Scientist: A proline lodged within a helix marks this site on an EthD domain-containing protein from Actinomycetes. The binder is a nanobody, and numbering runs sequentially along each chain.

The target is: MIKYIALYKRPADAEDFDEKYFGSHLPLIDRTPGLLRQEVAHVTRTYVPGFLGDAEPYLIAELYFESEAAMKAAFKSPEWQAGGANLTEIGGMDLVAMFAAEIKEEL

The starting nanobody is: QLQLVESGGGLVQAGGSLRLSCTASGSSYYMGWFRQGPGKEREFVAVINVKSGRTYYVDSVKGRFTISRDNAKNTLYLQMNSLKSEDTAVYYCAAYVLIGGRVPAYWGKGTRVTVSS

Co-folded model of the target and the binder:
């Protein structure tokens, strides 16, 4: 299983960003073919300040896919691209670092 | 399971007005309107936070469209004024809830709006 992680820096107006992100972005991303689920959380505490540079992390989105192949196919979908266009429109692309990670499966 | 039923679509001339309605079967965190024009993907139009009443609009509809909600009737509205041909689309009501840390979206079947010039 693959996890796609979006880490957002604190926006200048956090309440305005939240309304745009939760209200407009999440519903569009949910349409992505092959997306198993998305989980979103606000950062409550940074325990090691400065490790990620000067910007304070604010919000984490975690998106789950069956495999790397499924994730790559999803990134080519029109639904994913519409979500990306929306993220740019709401100012999220100026705030985000993105990662892909393999979930280790153990018994 | 949240069910959403849209109504109020139709044919209208450019410069005209139309009001869309969406009745929800239960509570949600956000409710909004999205649209899908001919040959395009679904795009955001407007959203309201159910508790706070705060709203957000895509730039192309600001000043022309107004989203509102009647909490007692669990009904979402979109008042569309000064309509343009580029507003022609199927309009979808959307809502989402928090379920165990997940944020799934629910969609209506859509209502068609056609703006003739």
């Amino acid at each position: 299983m693959i996890k796609y992680i979006a880490l957002y820096k604190r926006p200048a107006d956090a309440e305005d960003f939240d309304e745009k992100y939760f209200g407009s972005h999440l519903p569009l991303i949910d349409r992505t073919p092959g997306l198993l689920r998305q989980e979103v959380a606000h950062v409550t505490r940074t325990y090691v300040p400065g490790f990620l540079g000067d910007a304070e992390p604010y919000l984490i989105a975690e998106l789950y896919f069956e495999s790397e192949a499924a994730m790559k196919a999803a990134f080519k979908s029109p639904e994913w691209q519409a979500g990306g266009a929306n993220l740019t429109e709401i100012g999220g692309m100026d705030l985000v670092a993105m990662f892909a990670a393999e979930i280790k499966e153990e018994l | 399971q949240l069910q959403l039923v849209e109504s109020g679509g139709g044919l209208v001339q450019a410069g005209g007005s139309l009001r869309l309605s969406c009745t929800a079967s239960g509570s949600s965190y956000y409710m909004g309107w999205f649209r899908q024009g001919p040959g395009k993907e679904r795009e955001f139009v407007a959203v309201i936070n159910v508790k706070s009443g705060r709203t957000y609009y895509v730039d192309s509809v600001k000043g022309r469209f107004t989203i509102s909600r009647d909490n007692a009737k669990n009904t979402l509205y979109l008042q569309m004024n000064s309509l343009k041909s580029e507003d022609t689309a199927v309009y979808y009501c959307a809502a989402y809830v928090l379920i165990g840390g997940r944020v799934p979206a629910y969609w209506g079947k859509g209502t068609r709006v056609t703006v003739s010039s």

How do they meet?

Colleague: The structures and binding effects are all computed, not measured, and may be mistaken. The nanobody lies along the helical stretch bearing target Glu19, Phe22, Leu26 and that proline, Pro27, and reaches a strand spanning target Leu36 to Val40. Each trial makes one replacement in the reference, the best nanobody so far.

Scientist: Binder Ala105 rests against target Pro27 and Asp30, and its backbone hydrogen bonds to Asp30. What does Ala105Arg do?

Colleague: Predicted affinity is far lower, and the variant has no reliable placement. Arginine might seem a partner for the aspartate, but it is probably too long and polar for the spot beside the proline.

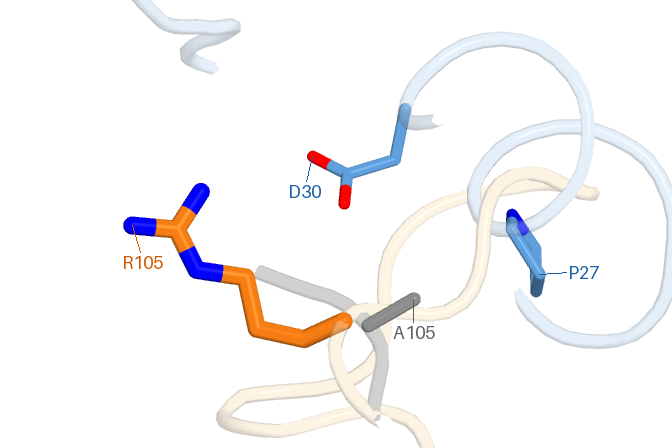
Ala105Arg laid onto the reference pose, with the old side chain gray, the new one orange, and target Pro27 and Asp30 blue. Only one of the repeated predictions is pictured each time, with dashes for its possible hydrogen bonds; the text goes by what most predictions agree on, which may be fewer bonds.

Scientist: And Tyr56Asn? That binder tyrosine lies against target Lys20, Ser24 and Ile90.

Colleague: It is expected to reduce affinity greatly. No convincing binding arrangement emerges, so it is unclear whether losing the ring or introducing a polar amide is responsible.

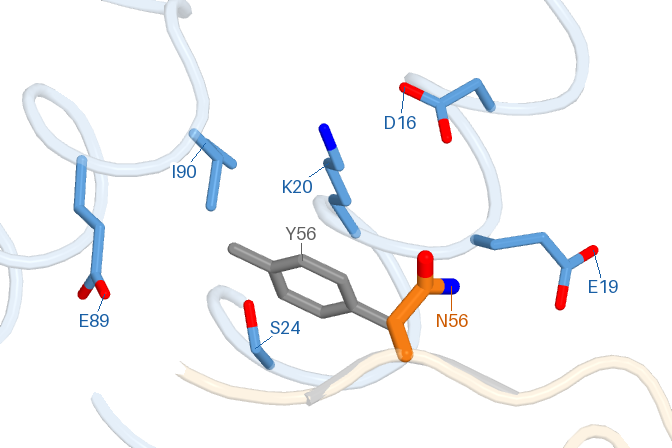
Tyr56Asn overlaid on the reference pose, with target Asp16, Glu19, Lys20, Ser24, Glu89 and Ile90.

Scientist: Binder Gly101 only grazes target Gln38, Glu39 and Val40. What about Gly101Asp?

Colleague: Predicted binding is much weaker, again without a trustworthy pose. A carboxylate near target Glu39 may be repelled, or the loop may not accommodate it. The starting nanobody remains the reference.

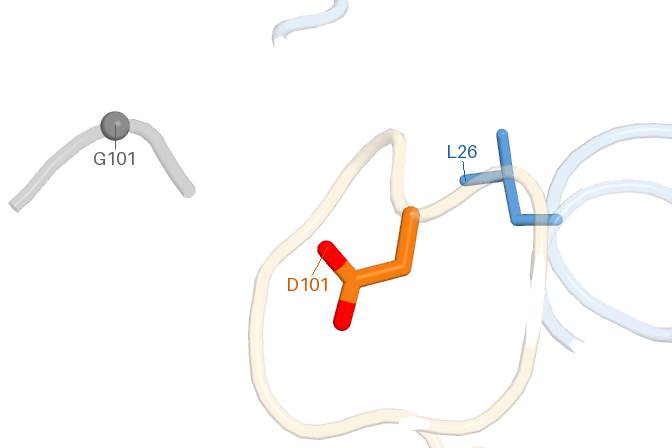
Gly101Asp placed on the reference pose, with target Leu26.

Scientist: Back at the binder alanine beside target Pro27 and Asp30, how does Ala105Val fare?

Colleague: It is expected to enhance affinity, and becomes the reference. Valine touches both residues, though without the backbone hydrogen bond, and binder Glu41 gains a salt bridge to target Arg31. A compact, branched hydrocarbon plausibly covers the proline ring better than a lone methyl group.

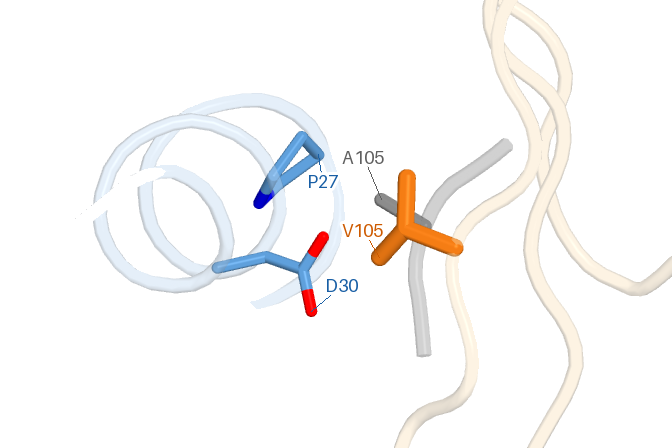
Ala105Val beside target Pro27 and Asp30.

Scientist: In this reference, binder Tyr56 contacts target Lys20 and Ser24. What happens with Tyr56Gln?

Colleague: Predicted affinity is lower, so tyrosine stays. Glutamine touches target Glu19 and Lys20 but leaves Ser24. Together with the asparagine trial, this suggests that polar amides suit the position poorly.

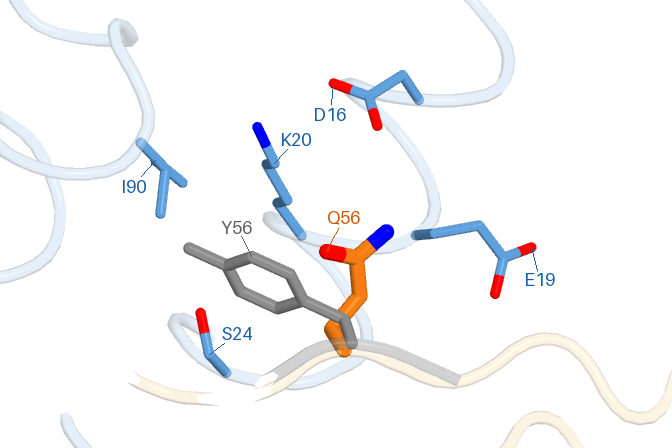
Tyr56Gln among target Asp16, Glu19, Lys20, Ser24 and Ile90.

Scientist: Binder Pro104 has no lasting contact with the target. What comes of Pro104Tyr?

Colleague: Predicted binding is stronger, and the replacement joins Val105 in the reference. The tyrosine makes no consistent contact either. Elsewhere, binder Tyr96 picks up target Leu26 but loses a hydrogen bond to the target Gly23 backbone, and binder Arg102 loses its salt bridge to target Glu39. These contacts do not explain the gain, although removing proline's backbone constraint might let the loop settle differently.

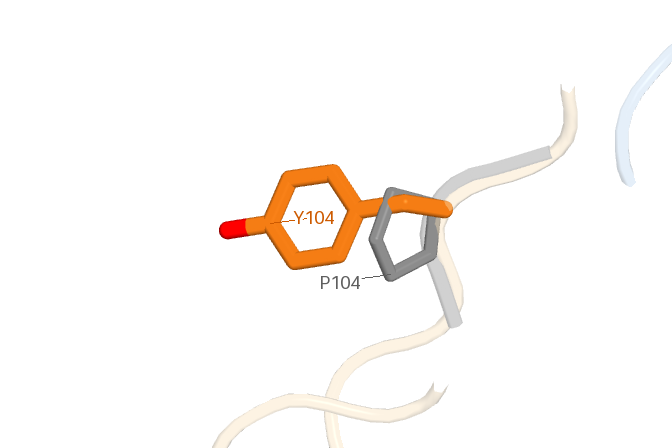
Pro104Tyr, with no target residue near enough to draw.

Scientist: Binder Arg54 lies against target Glu15 and Glu19, forming a salt bridge with Glu15. What does Arg54Asp give?

Colleague: Far lower predicted affinity. The nanobody adopts a different pose, with the aspartate against the like-charged target Glu89. The original patch is acidic, so charge repulsion probably disfavors the earlier arrangement.

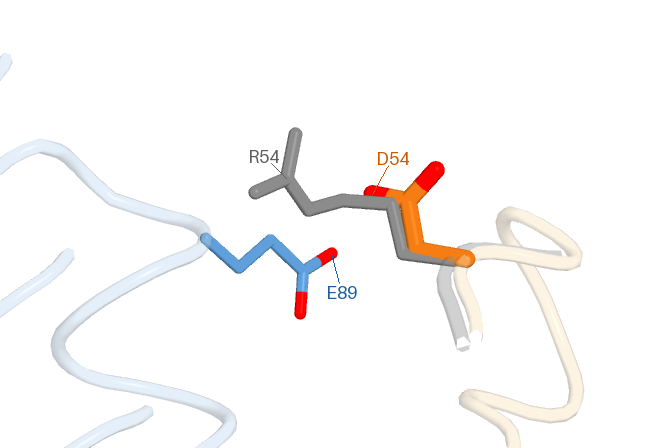
Arg54Asp near target Glu89, with the reference nanobody laid onto the new pose.

Scientist: And Arg54Trp, replacing that same partner of target Glu15 and Glu19?

Colleague: That is expected to reduce affinity sharply, and where the variant would sit is uncertain. A bulky, rigid ring may fit poorly against this charged surface. The reference keeps arginine.

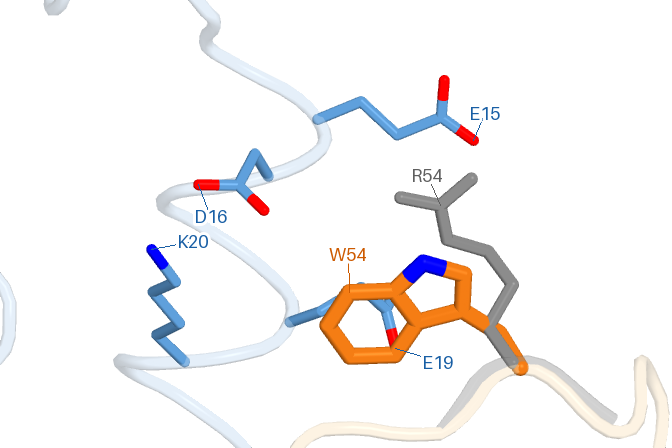
Arg54Trp superimposed on the reference pose, with target Glu15, Asp16, Glu19 and Lys20.

Scientist: Binder Tyr30 hydrogen bonds to target Glu19 and lies across Glu19, Phe22 and Gly23. How does Tyr30Gln compare?

Colleague: Predicted binding is far weaker. Glutamine merely brushes those residues. Other contacts shift too: binder Arg54 gains a salt bridge to target Glu19, while binder Tyr56 loses target Ser24 and Ile90. Tyrosine likely does two jobs here, covering the flat surface at the glycine with its ring and reaching the glutamate with its hydroxyl.

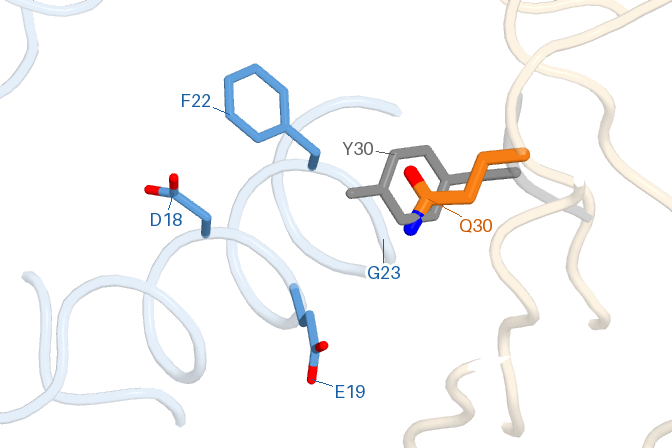
Tyr30Gln facing target Asp18, Glu19, Phe22 and Gly23.

Scientist: Binder Val103 nestles among target Leu26, Gln38 and Val40, with a hydrogen bond between its backbone and that of Gln38. What about Val103Thr?

Colleague: It is expected to reduce affinity. Threonine only skims target Gln38, Glu39 and Val40, and the backbone bond is gone, though binder Arg102 gains a salt bridge to target Glu39. Threonine has nearly valine's shape, so the likely cost is bringing a hydroxyl to a nonpolar patch.

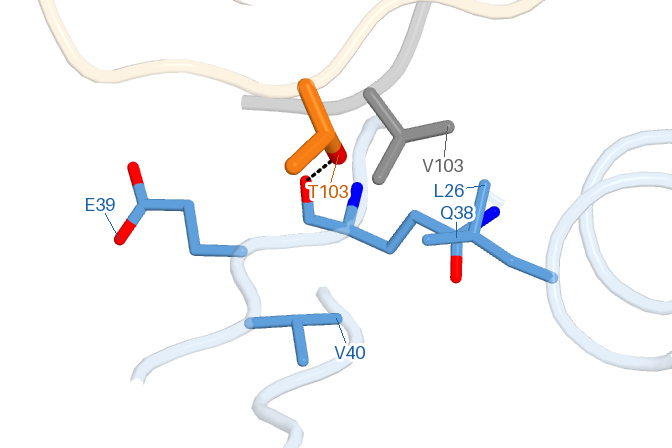
Val103Thr with target Leu26, Gln38, Glu39 and Val40.

Scientist: Binder Val105 sits on target Pro27 and Asp30. What is the effect of Val105Asn?

Colleague: Predicted affinity is lower, and valine is retained. Asparagine keeps both contacts and adds a hydrogen bond to target Asp30, but binder Val103 loses target Leu26. Polar groups give up bonds to water when they pair, so the new bond may not make up for the lost nonpolar surface.

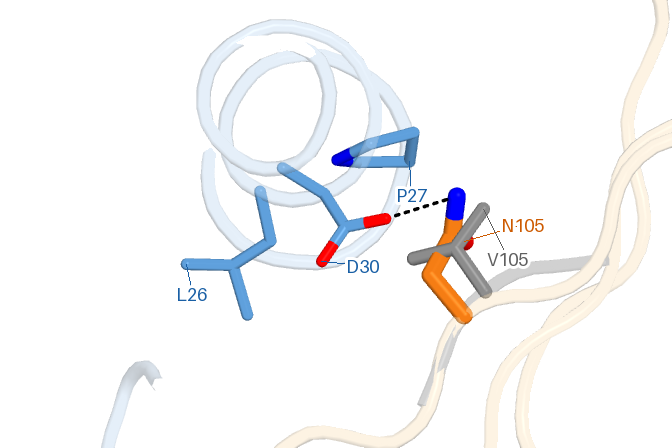
Val105Asn next to target Leu26, Pro27 and Asp30.

Scientist: Binder Tyr96 touches target Phe22 and Leu26 and hydrogen bonds to the Phe22 backbone. What does Tyr96Ile do?

Colleague: Predicted affinity is far higher, and this variant becomes the reference. Isoleucine settles against target Pro27, while binder Tyr29 and Leu98 now reach target Phe22. Binder Arg54 also switches its salt bridge from target Glu15 to Glu19. The smaller hydrophobic side chain may let its neighbors close around the helix, outweighing the lost hydrogen bond.

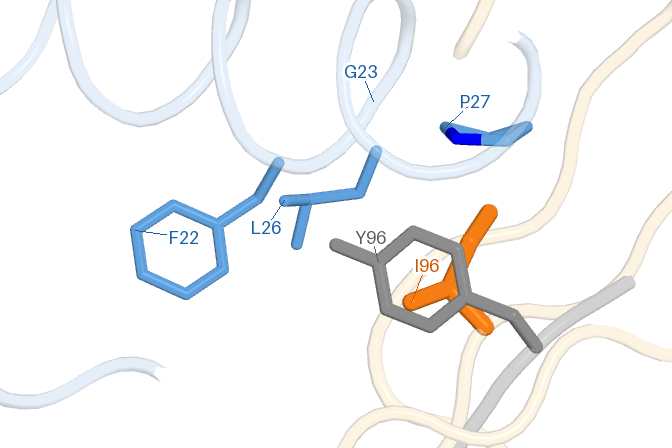
Tyr96Ile with target Phe22, Gly23, Leu26 and Pro27.

Scientist: With binder Arg54 now paired with target Glu19, how does Arg54Ser turn out?

Colleague: Predicted binding is about the same, so the reference stands. Serine hardly reaches the glutamate, which suggests the salt bridge is dispensable in this background. The aspartate and tryptophan trials may reflect what those residues introduce more than the loss of arginine.

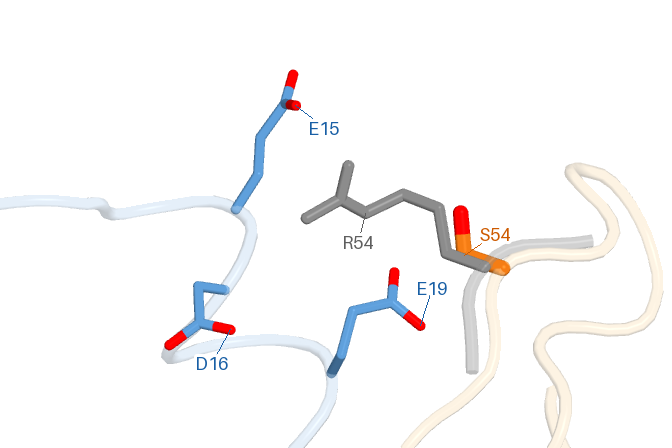
Arg54Ser near target Glu15, Asp16 and Glu19.

Scientist: Binder Val103 still meets target Leu26, Gln38 and Val40, with its backbone bond to Gln38. What happens with Val103Asn?

Colleague: Predicted binding is weaker. Asparagine touches target Leu26 and Val40 and hydrogen bonds to the Val40 backbone, but the Gln38 bond disappears. Although binder Arg102 gains a salt bridge to target Glu39, binder Leu98 loses target Phe22 and Val40, and binder Tyr30 loses target Gly23. As with threonine, polar contacts seem a poor trade for valine's fit.

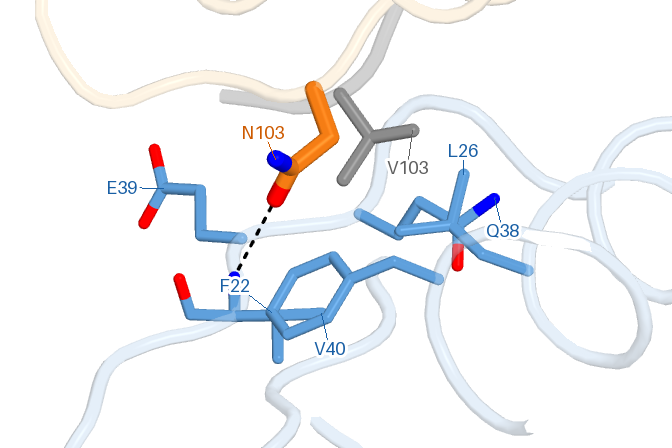
Val103Asn among target Phe22, Leu26, Gln38, Glu39 and Val40.

Scientist: Binder Tyr29 leans on target Phe22. What about Tyr29Ile?

Colleague: Predicted affinity is essentially unchanged, and the replacement is not kept. Isoleucine has no persistent target contact, and the salt bridge from binder Arg54 to target Glu19 drops out. The contact between the two rings apparently contributes little.

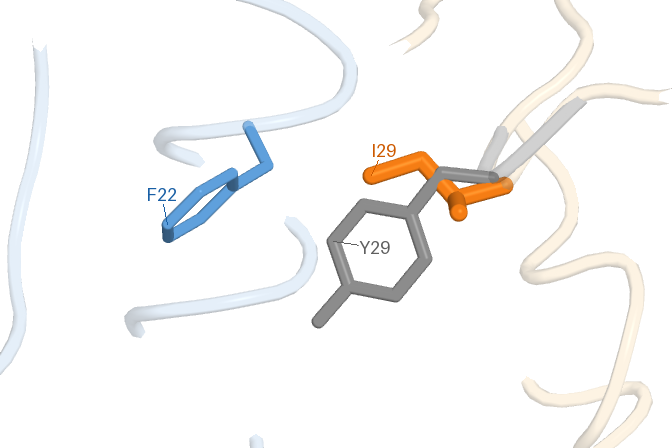
Tyr29Ile with target Phe22.

Scientist: Binder Tyr56 currently rests on target Lys20, Ser24 and Ile90. How does Tyr56Pro fare?

Colleague: It is expected to leave affinity about level, so the reference holds. Proline touches target Glu19 and Lys20, binder Phe34 picks up target Ser24, and binder Arg54 moves its salt bridge back to target Glu15. An aromatic ring thus seems unnecessary. Nonpolar character may be what separates proline from the amides, though those trials use earlier references.

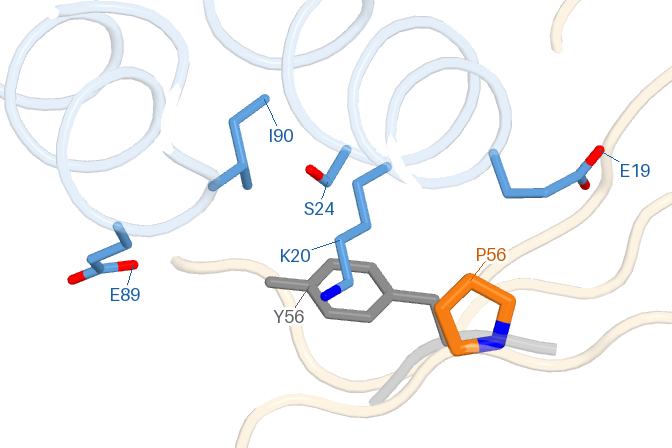
Tyr56Pro beside target Glu19, Lys20, Ser24, Glu89 and Ile90.

Scientist: Binder Gly101 now shares a backbone-to-backbone hydrogen bond with target Val40. What does Gly101Ala change?

Colleague: Predicted binding is much the same, and glycine stays. Alanine preserves that bond, while binder Leu98 loses target Val40 and binder Arg54 loses its salt bridge to target Glu19. There seems to be room for a methyl group, so aspartate's earlier penalty may come from its charge or greater size.

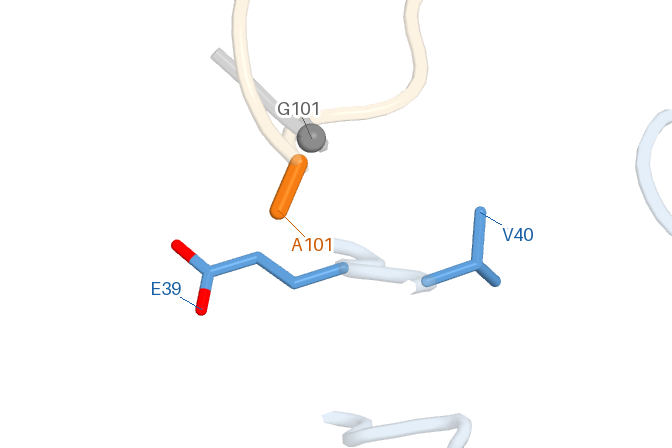
Gly101Ala alongside target Glu39 and Val40.

Scientist: And Tyr29Ala, at the binder tyrosine that touches target Phe22?

Colleague: Predicted affinity is comparable, leaving the reference as it is. Alanine makes no stable target contact, and binder Leu98 loses target Val40. Like isoleucine, it suggests that this position is peripheral.

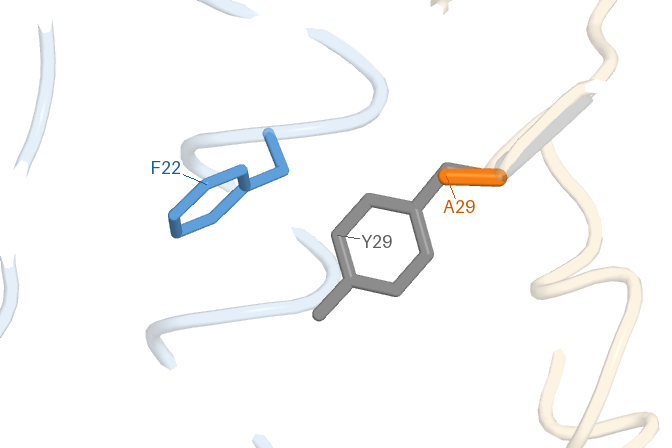
Tyr29Ala with target Phe22.

Scientist: Which design ranks highest overall?

Colleague: The one carrying Ala105Val, Pro104Tyr and Tyr96Ile. Its predicted binding is far stronger than the starting nanobody's, and its interface is modelled with confidence.

Its sequence is: QLQLVESGGGLVQAGGSLRLSCTASGSSYYMGWFRQGPGKEREFVAVINVKSGRTYYVDSVKGRFTISRDNAKNTLYLQMNSLKSEDTAVYYCAAIVLIGGRVYVYWGKGTRVTVSS

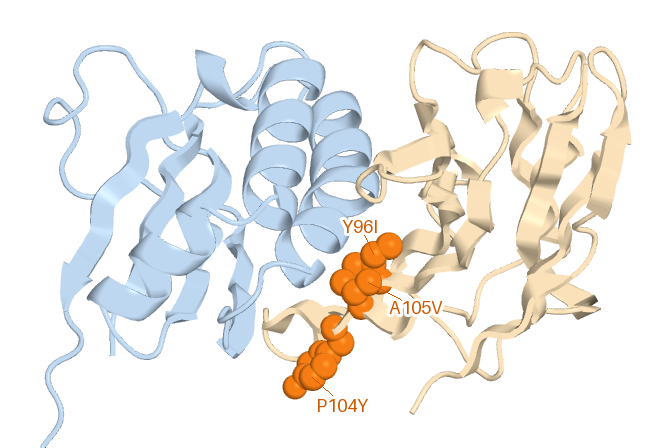
The final complex, with the target pale blue, the nanobody pale orange, and the side chains of binder Ile96, Tyr104 and Val105 as orange spheres.

Scientist: So what does this target want from a binder?

Colleague: The predictions favor compact, branched hydrophobic side chains around target Leu26 and Pro27: isoleucine at binder position 96 and valine at 103 and 105. Binder Phe34 and Trp107 also flank the proline, though no trial varies them. Binder Tyr30 is favored for its ring against target Phe22 and Gly23 and its hydrogen bond to Glu19. Along the strand, the backbones of binder Gly101 and Val103 pair with target Val40 and Gln38, and a small, uncharged residue suits position 101. Tyrosine is preferred to proline at binder 104, perhaps through loop shape.

Binder position 29 appears permissive, 54 accepts arginine or serine, and 56 accepts tyrosine or proline. The predictions disfavor aspartate at binder 54 or 101, tryptophan at 54, arginine at 105, glutamine at 30, amides at 56, and polar substitutes for the valines at 103 and 105, even when they bring a new hydrogen bond.